# Fitting a helical minibinder to a greasy site

Nonpolar surfaces offer few directional handholds, so a binder must match them largely by shape while accommodating the polar groups nearby. That is the problem on carbon monoxide dehydrogenase subunit G from Halobacteria, where strands and helices form a site rich in leucine, valine, isoleucine and methionine, alongside arginine, glutamine and asparagine.

We start with a 65-residue, two-helix minibinder and compare each mutant with the incumbent, the best design so far. All structures and binding outcomes here are predictions from modelled interfaces, not measurements.

Target: MEFDGTFDVASSPSETWDFVLDPEELGGCIPNCQDVDVVDDTHYTATIGIEISYISATFDSNIEILEQEEEEYVKVELTGDAEEGDSGMSATGEMYLVPREDGPGTHVDYEVEMNVTGRVMNMGSRLVKSVAKRQVKKTIDNIQEALGAPE

Starting binder: HPPYPSMSVKQLLIIFLLNYAVFPFTLDALLKKKEEEGDDESEEELVEKAMDFSNKFLKAMLAAQ

## 1. S8L, F16D, S54N

Binder loop residue S8 touches target F19. In the first helix, F16 lies against target M95, Y110, V112, T139 and I143, while S54 in the second grazes target Q135.

Predicted affinity is about the same, so the incumbent stays. D16 gives up most of the ring's packing, but L8 spreads over target T16 through F19 and N54 hydrogen-bonds to target Q135. Gains may be masking a loss.

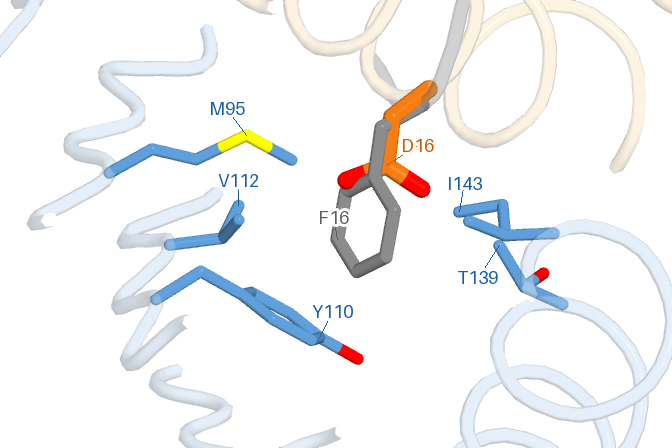
F16D near target M95, Y110, V112, T139 and I143, with the old side chain gray, the new one orange and target residues blue. Throughout, dashed lines are the polar contacts of just the one model drawn; the description keeps to bonds found in a majority of the models.

## 2. L13R, N55R

Binder L13 rests on target strand residues V74 through V76 and G93 through M95. Binder N55 hydrogen-bonds to target N142.

The mutant is predicted to bind more weakly and is dropped. Its placement is too uncertain to assign contacts. Burying charge at position 13 is a plausible cause, though R55 could contribute.

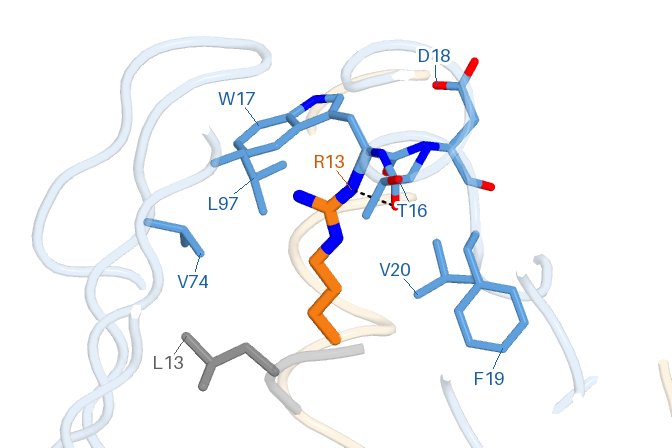
L13R, drawn with target T16 through V20, V74 and L97.

## 3. H1N

The binder's first residue makes no consistent contact with the target.

Computed binding holds level, and the incumbent remains. Asparagine finds no lasting partner either, as suits a loose terminus.

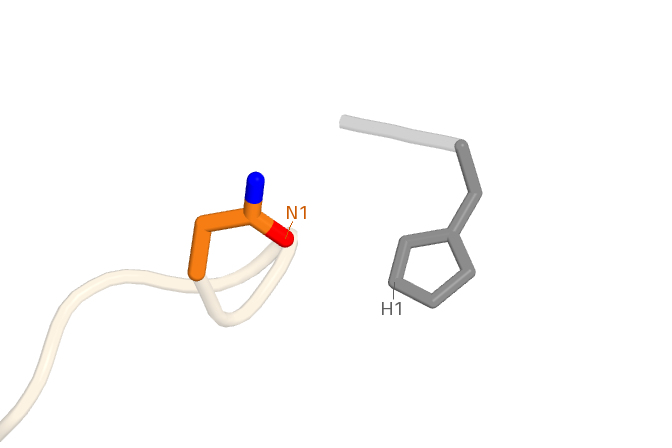
H1N, with the old binder overlaid on the new pose and no target residue close enough to draw.

## 4. A60K

Binder A60, in the second helix, touches target loop residue P31.

Predicted affinity hardly moves, so the swap is not kept. Lysine touches the same proline, apparently gaining nothing from its length or charge.

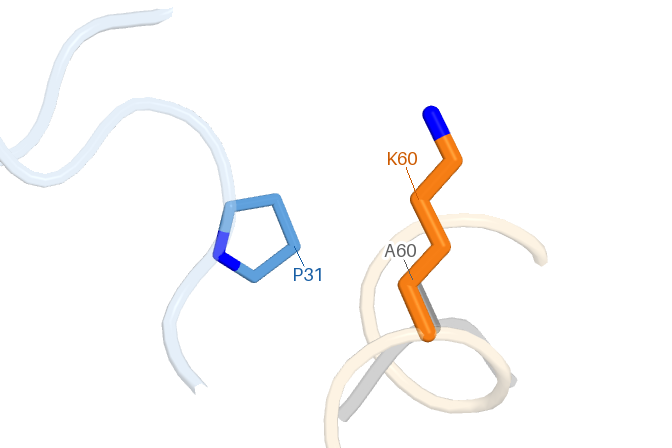
A60K beside target P31.

## 5. L30M

Late in the first helix, binder L30 leans on target I52 and I55.

This mutant is a comparable predicted binder and is set aside. Methionine meets both isoleucines, suggesting that either greasy chain serves.

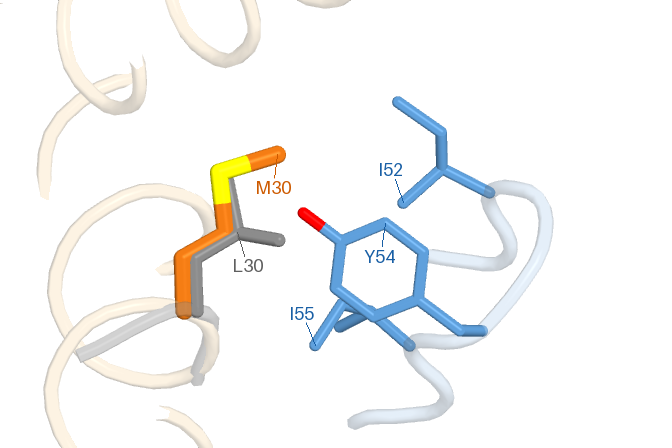
L30M with target I52, Y54 and I55.

## 6. Y4H, L62I

Binder loop residue Y4 covers target A10, L147 and G148. Binder L62 meets target N142, I143 and A146.

Computed binding is essentially unchanged, and the incumbent stays. H4 has no stable partner, while I62 retains target I143 and A146. The tyrosine's contacts seem dispensable here.

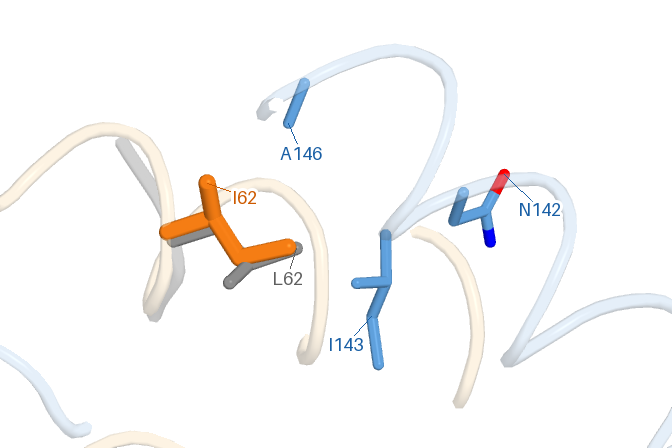
L62I against target N142, I143 and A146.

## 7. Y20L

Midway along the first helix, binder Y20 presses against target M114 and V136.

The swap is predicted to boost binding, making this the new incumbent. Leucine touches the same residues, so its contacts alone don't explain the gain. A smaller side chain with no hydroxyl may sit more comfortably among these nonpolar neighbours. Elsewhere, binder K32 gains a salt bridge to target E84.

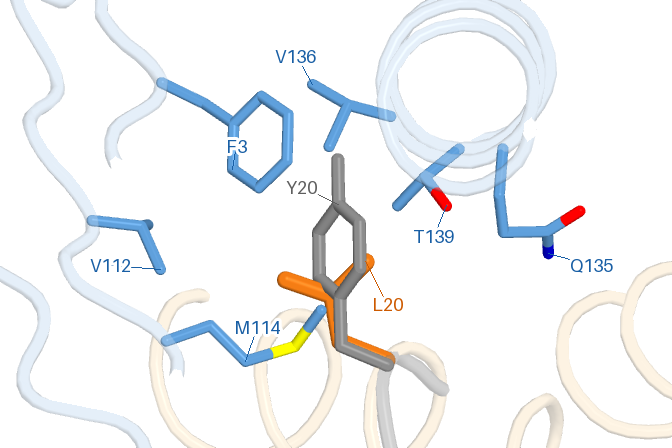
Y20L among target V112, M114, Q135, V136 and T139.

## 8. N19D

Binder N19 hydrogen-bonds to target helix residue T139.

Predicted affinity stays about level, and the swap is left behind. Aspartate bonds to target Q135 as well as T139, but the cost of stripping water from its charge may cancel the benefit.

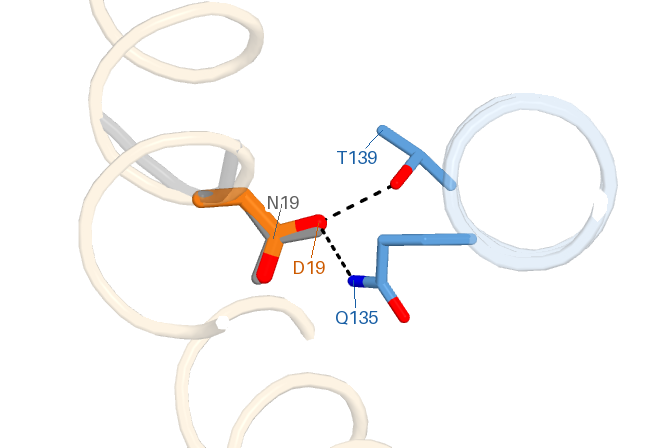
N19D with target Q135 and T139.

## 9. P24F, F57M

Binder P24, inside the first helix, touches target V116. Binder F57, in the second, contacts target P31 and I48.

The mutant is predicted to bind more tightly and takes over as incumbent. F24 reaches target M114, V116, V120, V128 and A132, while M57 settles against target I30. Filling a nonpolar pocket probably helps, as might removing a helix-bending proline, but neither swap is tested alone.

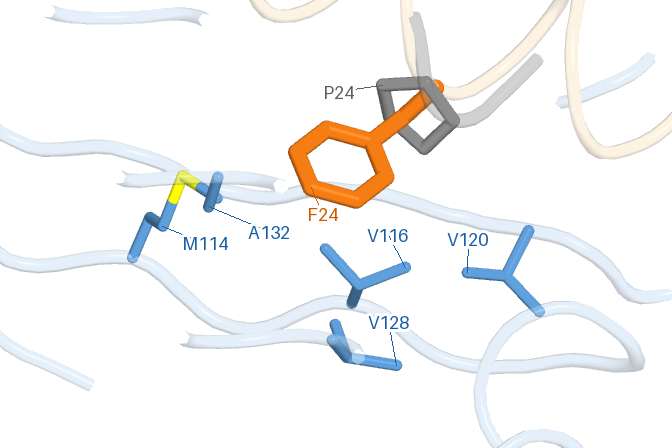
P24F among target M114, V116, V120, V128 and A132.

## 10. A21F, E43T, A60K

Binder A21 faces target strand residues F59 and M89. In the second helix, E43 touches target M123 and A60 just brushes target C29.

Computed binding goes up, and all three swaps enter the incumbent. F21 keeps alanine's partners and extends across target L78, T79, G80, S90 and A91. T43 stays on target M123, and K60 meets target P31. The ring's broad coverage is the likeliest reason, especially as A60K alone made little difference earlier, though T43 may share the credit.

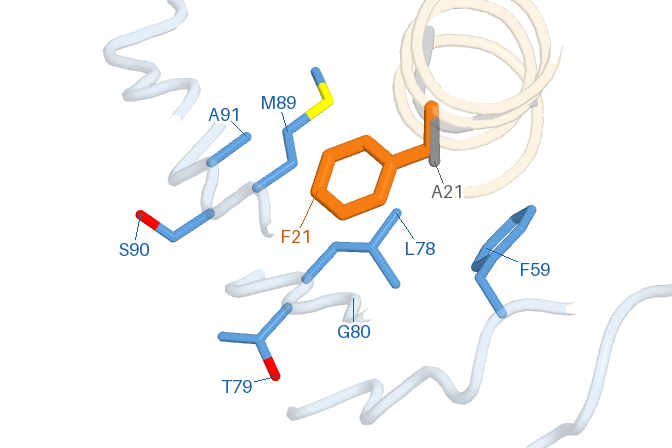
A21F over target F59, L78 through G80 and M89 through A91.

## 11. F21Y, M51L

Binder F21 occupies the strand patch just described, while M51 lies along target V131, R134, Q135 and K138.

Predicted affinity is lower, so the incumbent stands. Y21 hydrogen-bonds to the backbone of target D60 and picks up I48 and S61, but leaves T79, S90 and A91. L51 loses target V131. The hydroxyl may pull the ring off its seat, although either swap could be responsible.

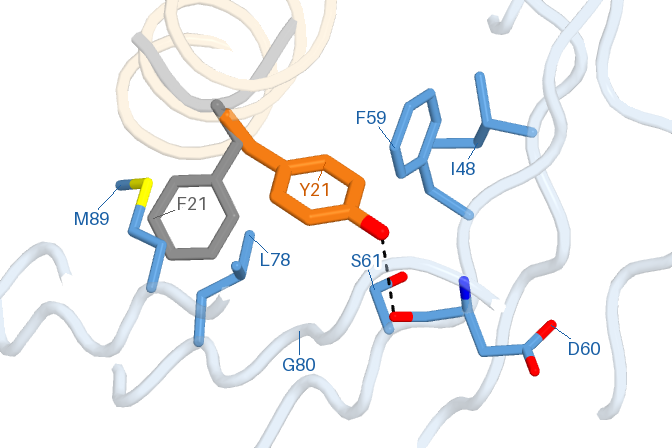
F21Y with target I48, F59, D60, S61, L78, G80 and M89.

## 12. K10R, F16H, T43V

Binder K10 touches target I65 and V74, and T43 touches target M123. Binder F16 sits among target M95, Y110, V112, T139 and I140.

This is a far poorer predicted binder and is discarded. H16 loses target M95, Y110 and V112. R10 hydrogen-bonds to target Q68 and the W17 backbone, while V43 keeps target M123. Lost packing at position 16 may matter, but the mutant carrying F16D held level, so polarity there cannot be the whole explanation.

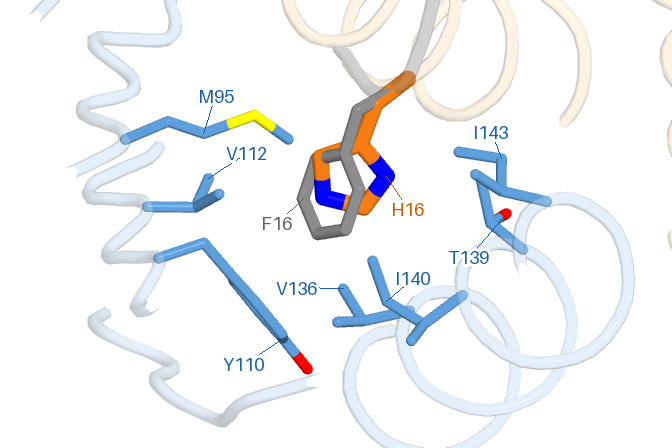
F16H among target M95, Y110, V112, V136, T139 and I140.

## 13. F23Y, A29I, Q65L

Binder F23 lies on target V131 and Q135. Binder A29 grazes target I55 and A57, and the terminal Q65 skims target C29.

Computed binding goes down, and none of the swaps is kept. Y23 retains its partners, I29 contacts target I50, I55 and A57, and L65 has no regular contact. No cause is obvious, though binder T26 loses target I50, hinting at crowding by the isoleucine.

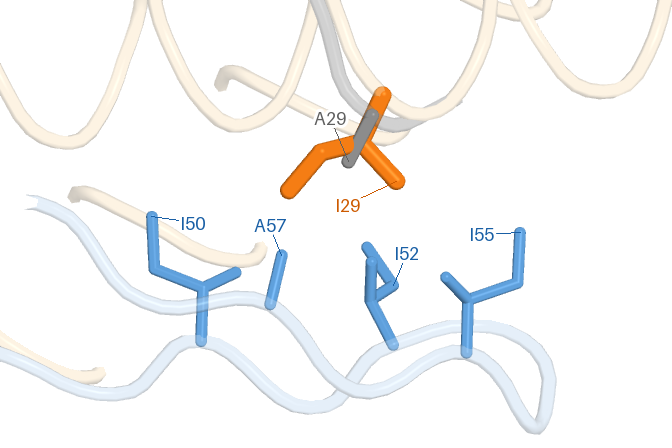
A29I near target I50, I52, I55 and A57.

## 14. L30M, L31V, E35V

Binder L30 contacts target I52 and I55, and L31 spans target R119, V120 and M123. Binder E35 forms a salt bridge with target R119.

Together the swaps are predicted to diminish binding, leaving the incumbent in place. M30 keeps its partners, V31 reaches only target R119, and V35 loses the salt bridge. Since L30M was neutral earlier, the short valines are the likelier cause.

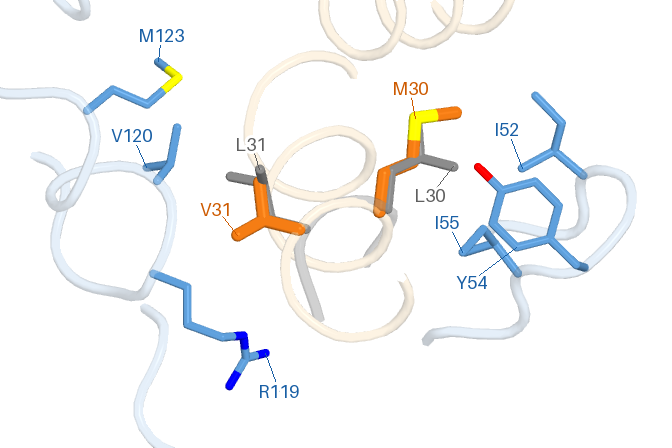
L30M and L31V with target I52, I55, R119, V120 and M123.

## 15. L13M

Binder L13 still rests on the target strands around V76 and M95.

The mutant is predicted to bind about as tightly and is not adopted. Methionine preserves every partner except target K75, consistent with a position that accepts similarly sized nonpolar chains.

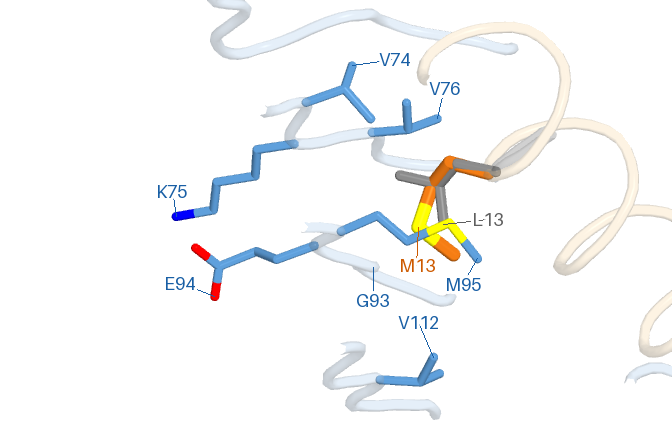
L13M over target V74 through V76, G93 through M95 and V112.

## 16. F25Y, L31Y, F53Y

Binder F25 covers target F59, G80 through A82 and S87 through M89. Binder L31 meets target R119, V120 and M123, and F53 meets target I50 and I52.

Predicted affinity is lower, and the incumbent holds. Y25 hydrogen-bonds to the backbone of target G80 and D81, and Y53 to target N32 and the E51 backbone. However, Y31 loses target V120, and binder E35 loses its salt bridge. The new bonds may not repay those losses and the cost of dehydrating hydroxyls.

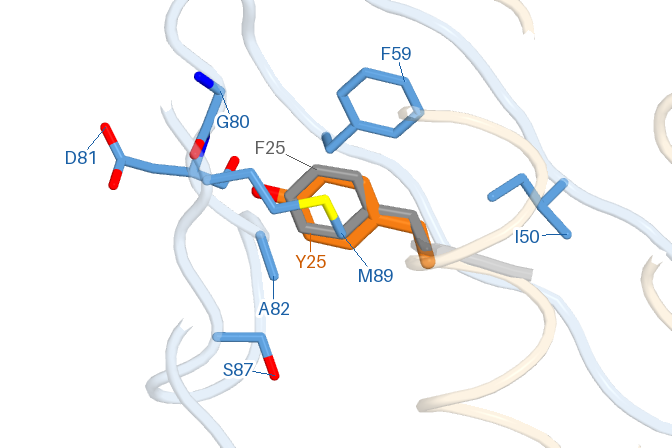
F25Y with target F59, G80, D81, A82, S87 and M89.

## 17. N19H, F24L

Binder N19 hydrogen-bonds to target T139 and, through backbone, Q135. Binder F24 nests among target M89, M114, V120, V128, V131 and A132.

The mutant is predicted to bind more weakly and is passed over. H19 bonds to both polar partners, but L24 retains only target M89 and M114. An underfilled pocket is the likely reason, though histidine's effect is not isolated.

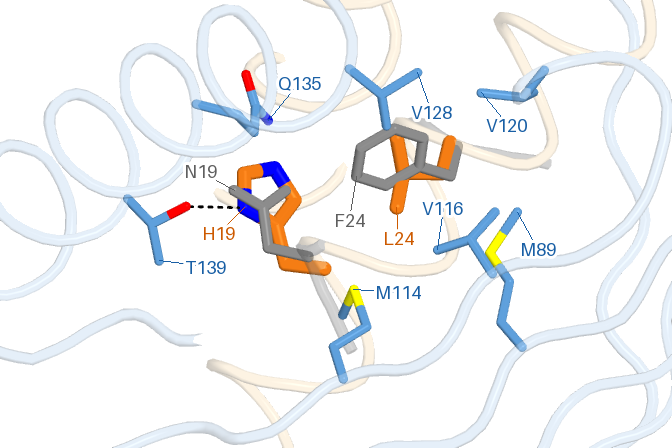
F24L and N19H with target M89, M114, V120, V128, Q135 and T139.

## What this target wants

The best design is mutant 10, carrying Y20L, A21F, P24F, E43T, F57M and A60K. Its modelled interface is confident, and its predicted affinity is far higher than the starting binder's.

Final binder: HPPYPSMSVKQLLIIFLLNLFVFFFTLDALLKKKEEEGDDESTEELVEKAMDFSNKMLKKMLAAQ

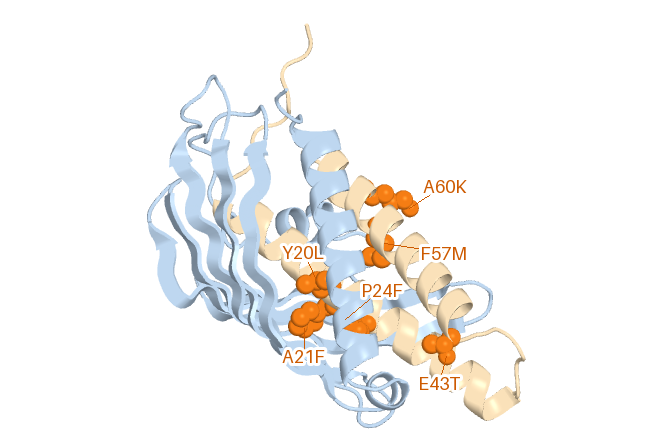
The final complex, with the target pale blue, the binder pale orange and side chains changed from the start as orange spheres.

The predictions favor a nonpolar core on the binder's first helix: leucine at 20, phenylalanine at 21 across the target's strands, and phenylalanine at 24 reaching toward target V128 and A132. Leucine or methionine suits binder positions 13 and 30, and the best design retains F16, F25 and L31. Of the favorable swaps, only Y20L is tested alone.

Around that core, the favored design pairs binder N19 with target T139, binder D28 and E35 with target R119, and binder E44 and E48 with target R134. Binder positions 1, 4 and 60 appear forgiving.

Judging from combined swaps, the things to avoid are arginine at binder position 13, smaller side chains at 24 and 31, and tyrosine in place of well-seated phenylalanines. Extra hydrogen bonds repeatedly fail to raise predicted affinity, so the models favor getting the nonpolar fit first.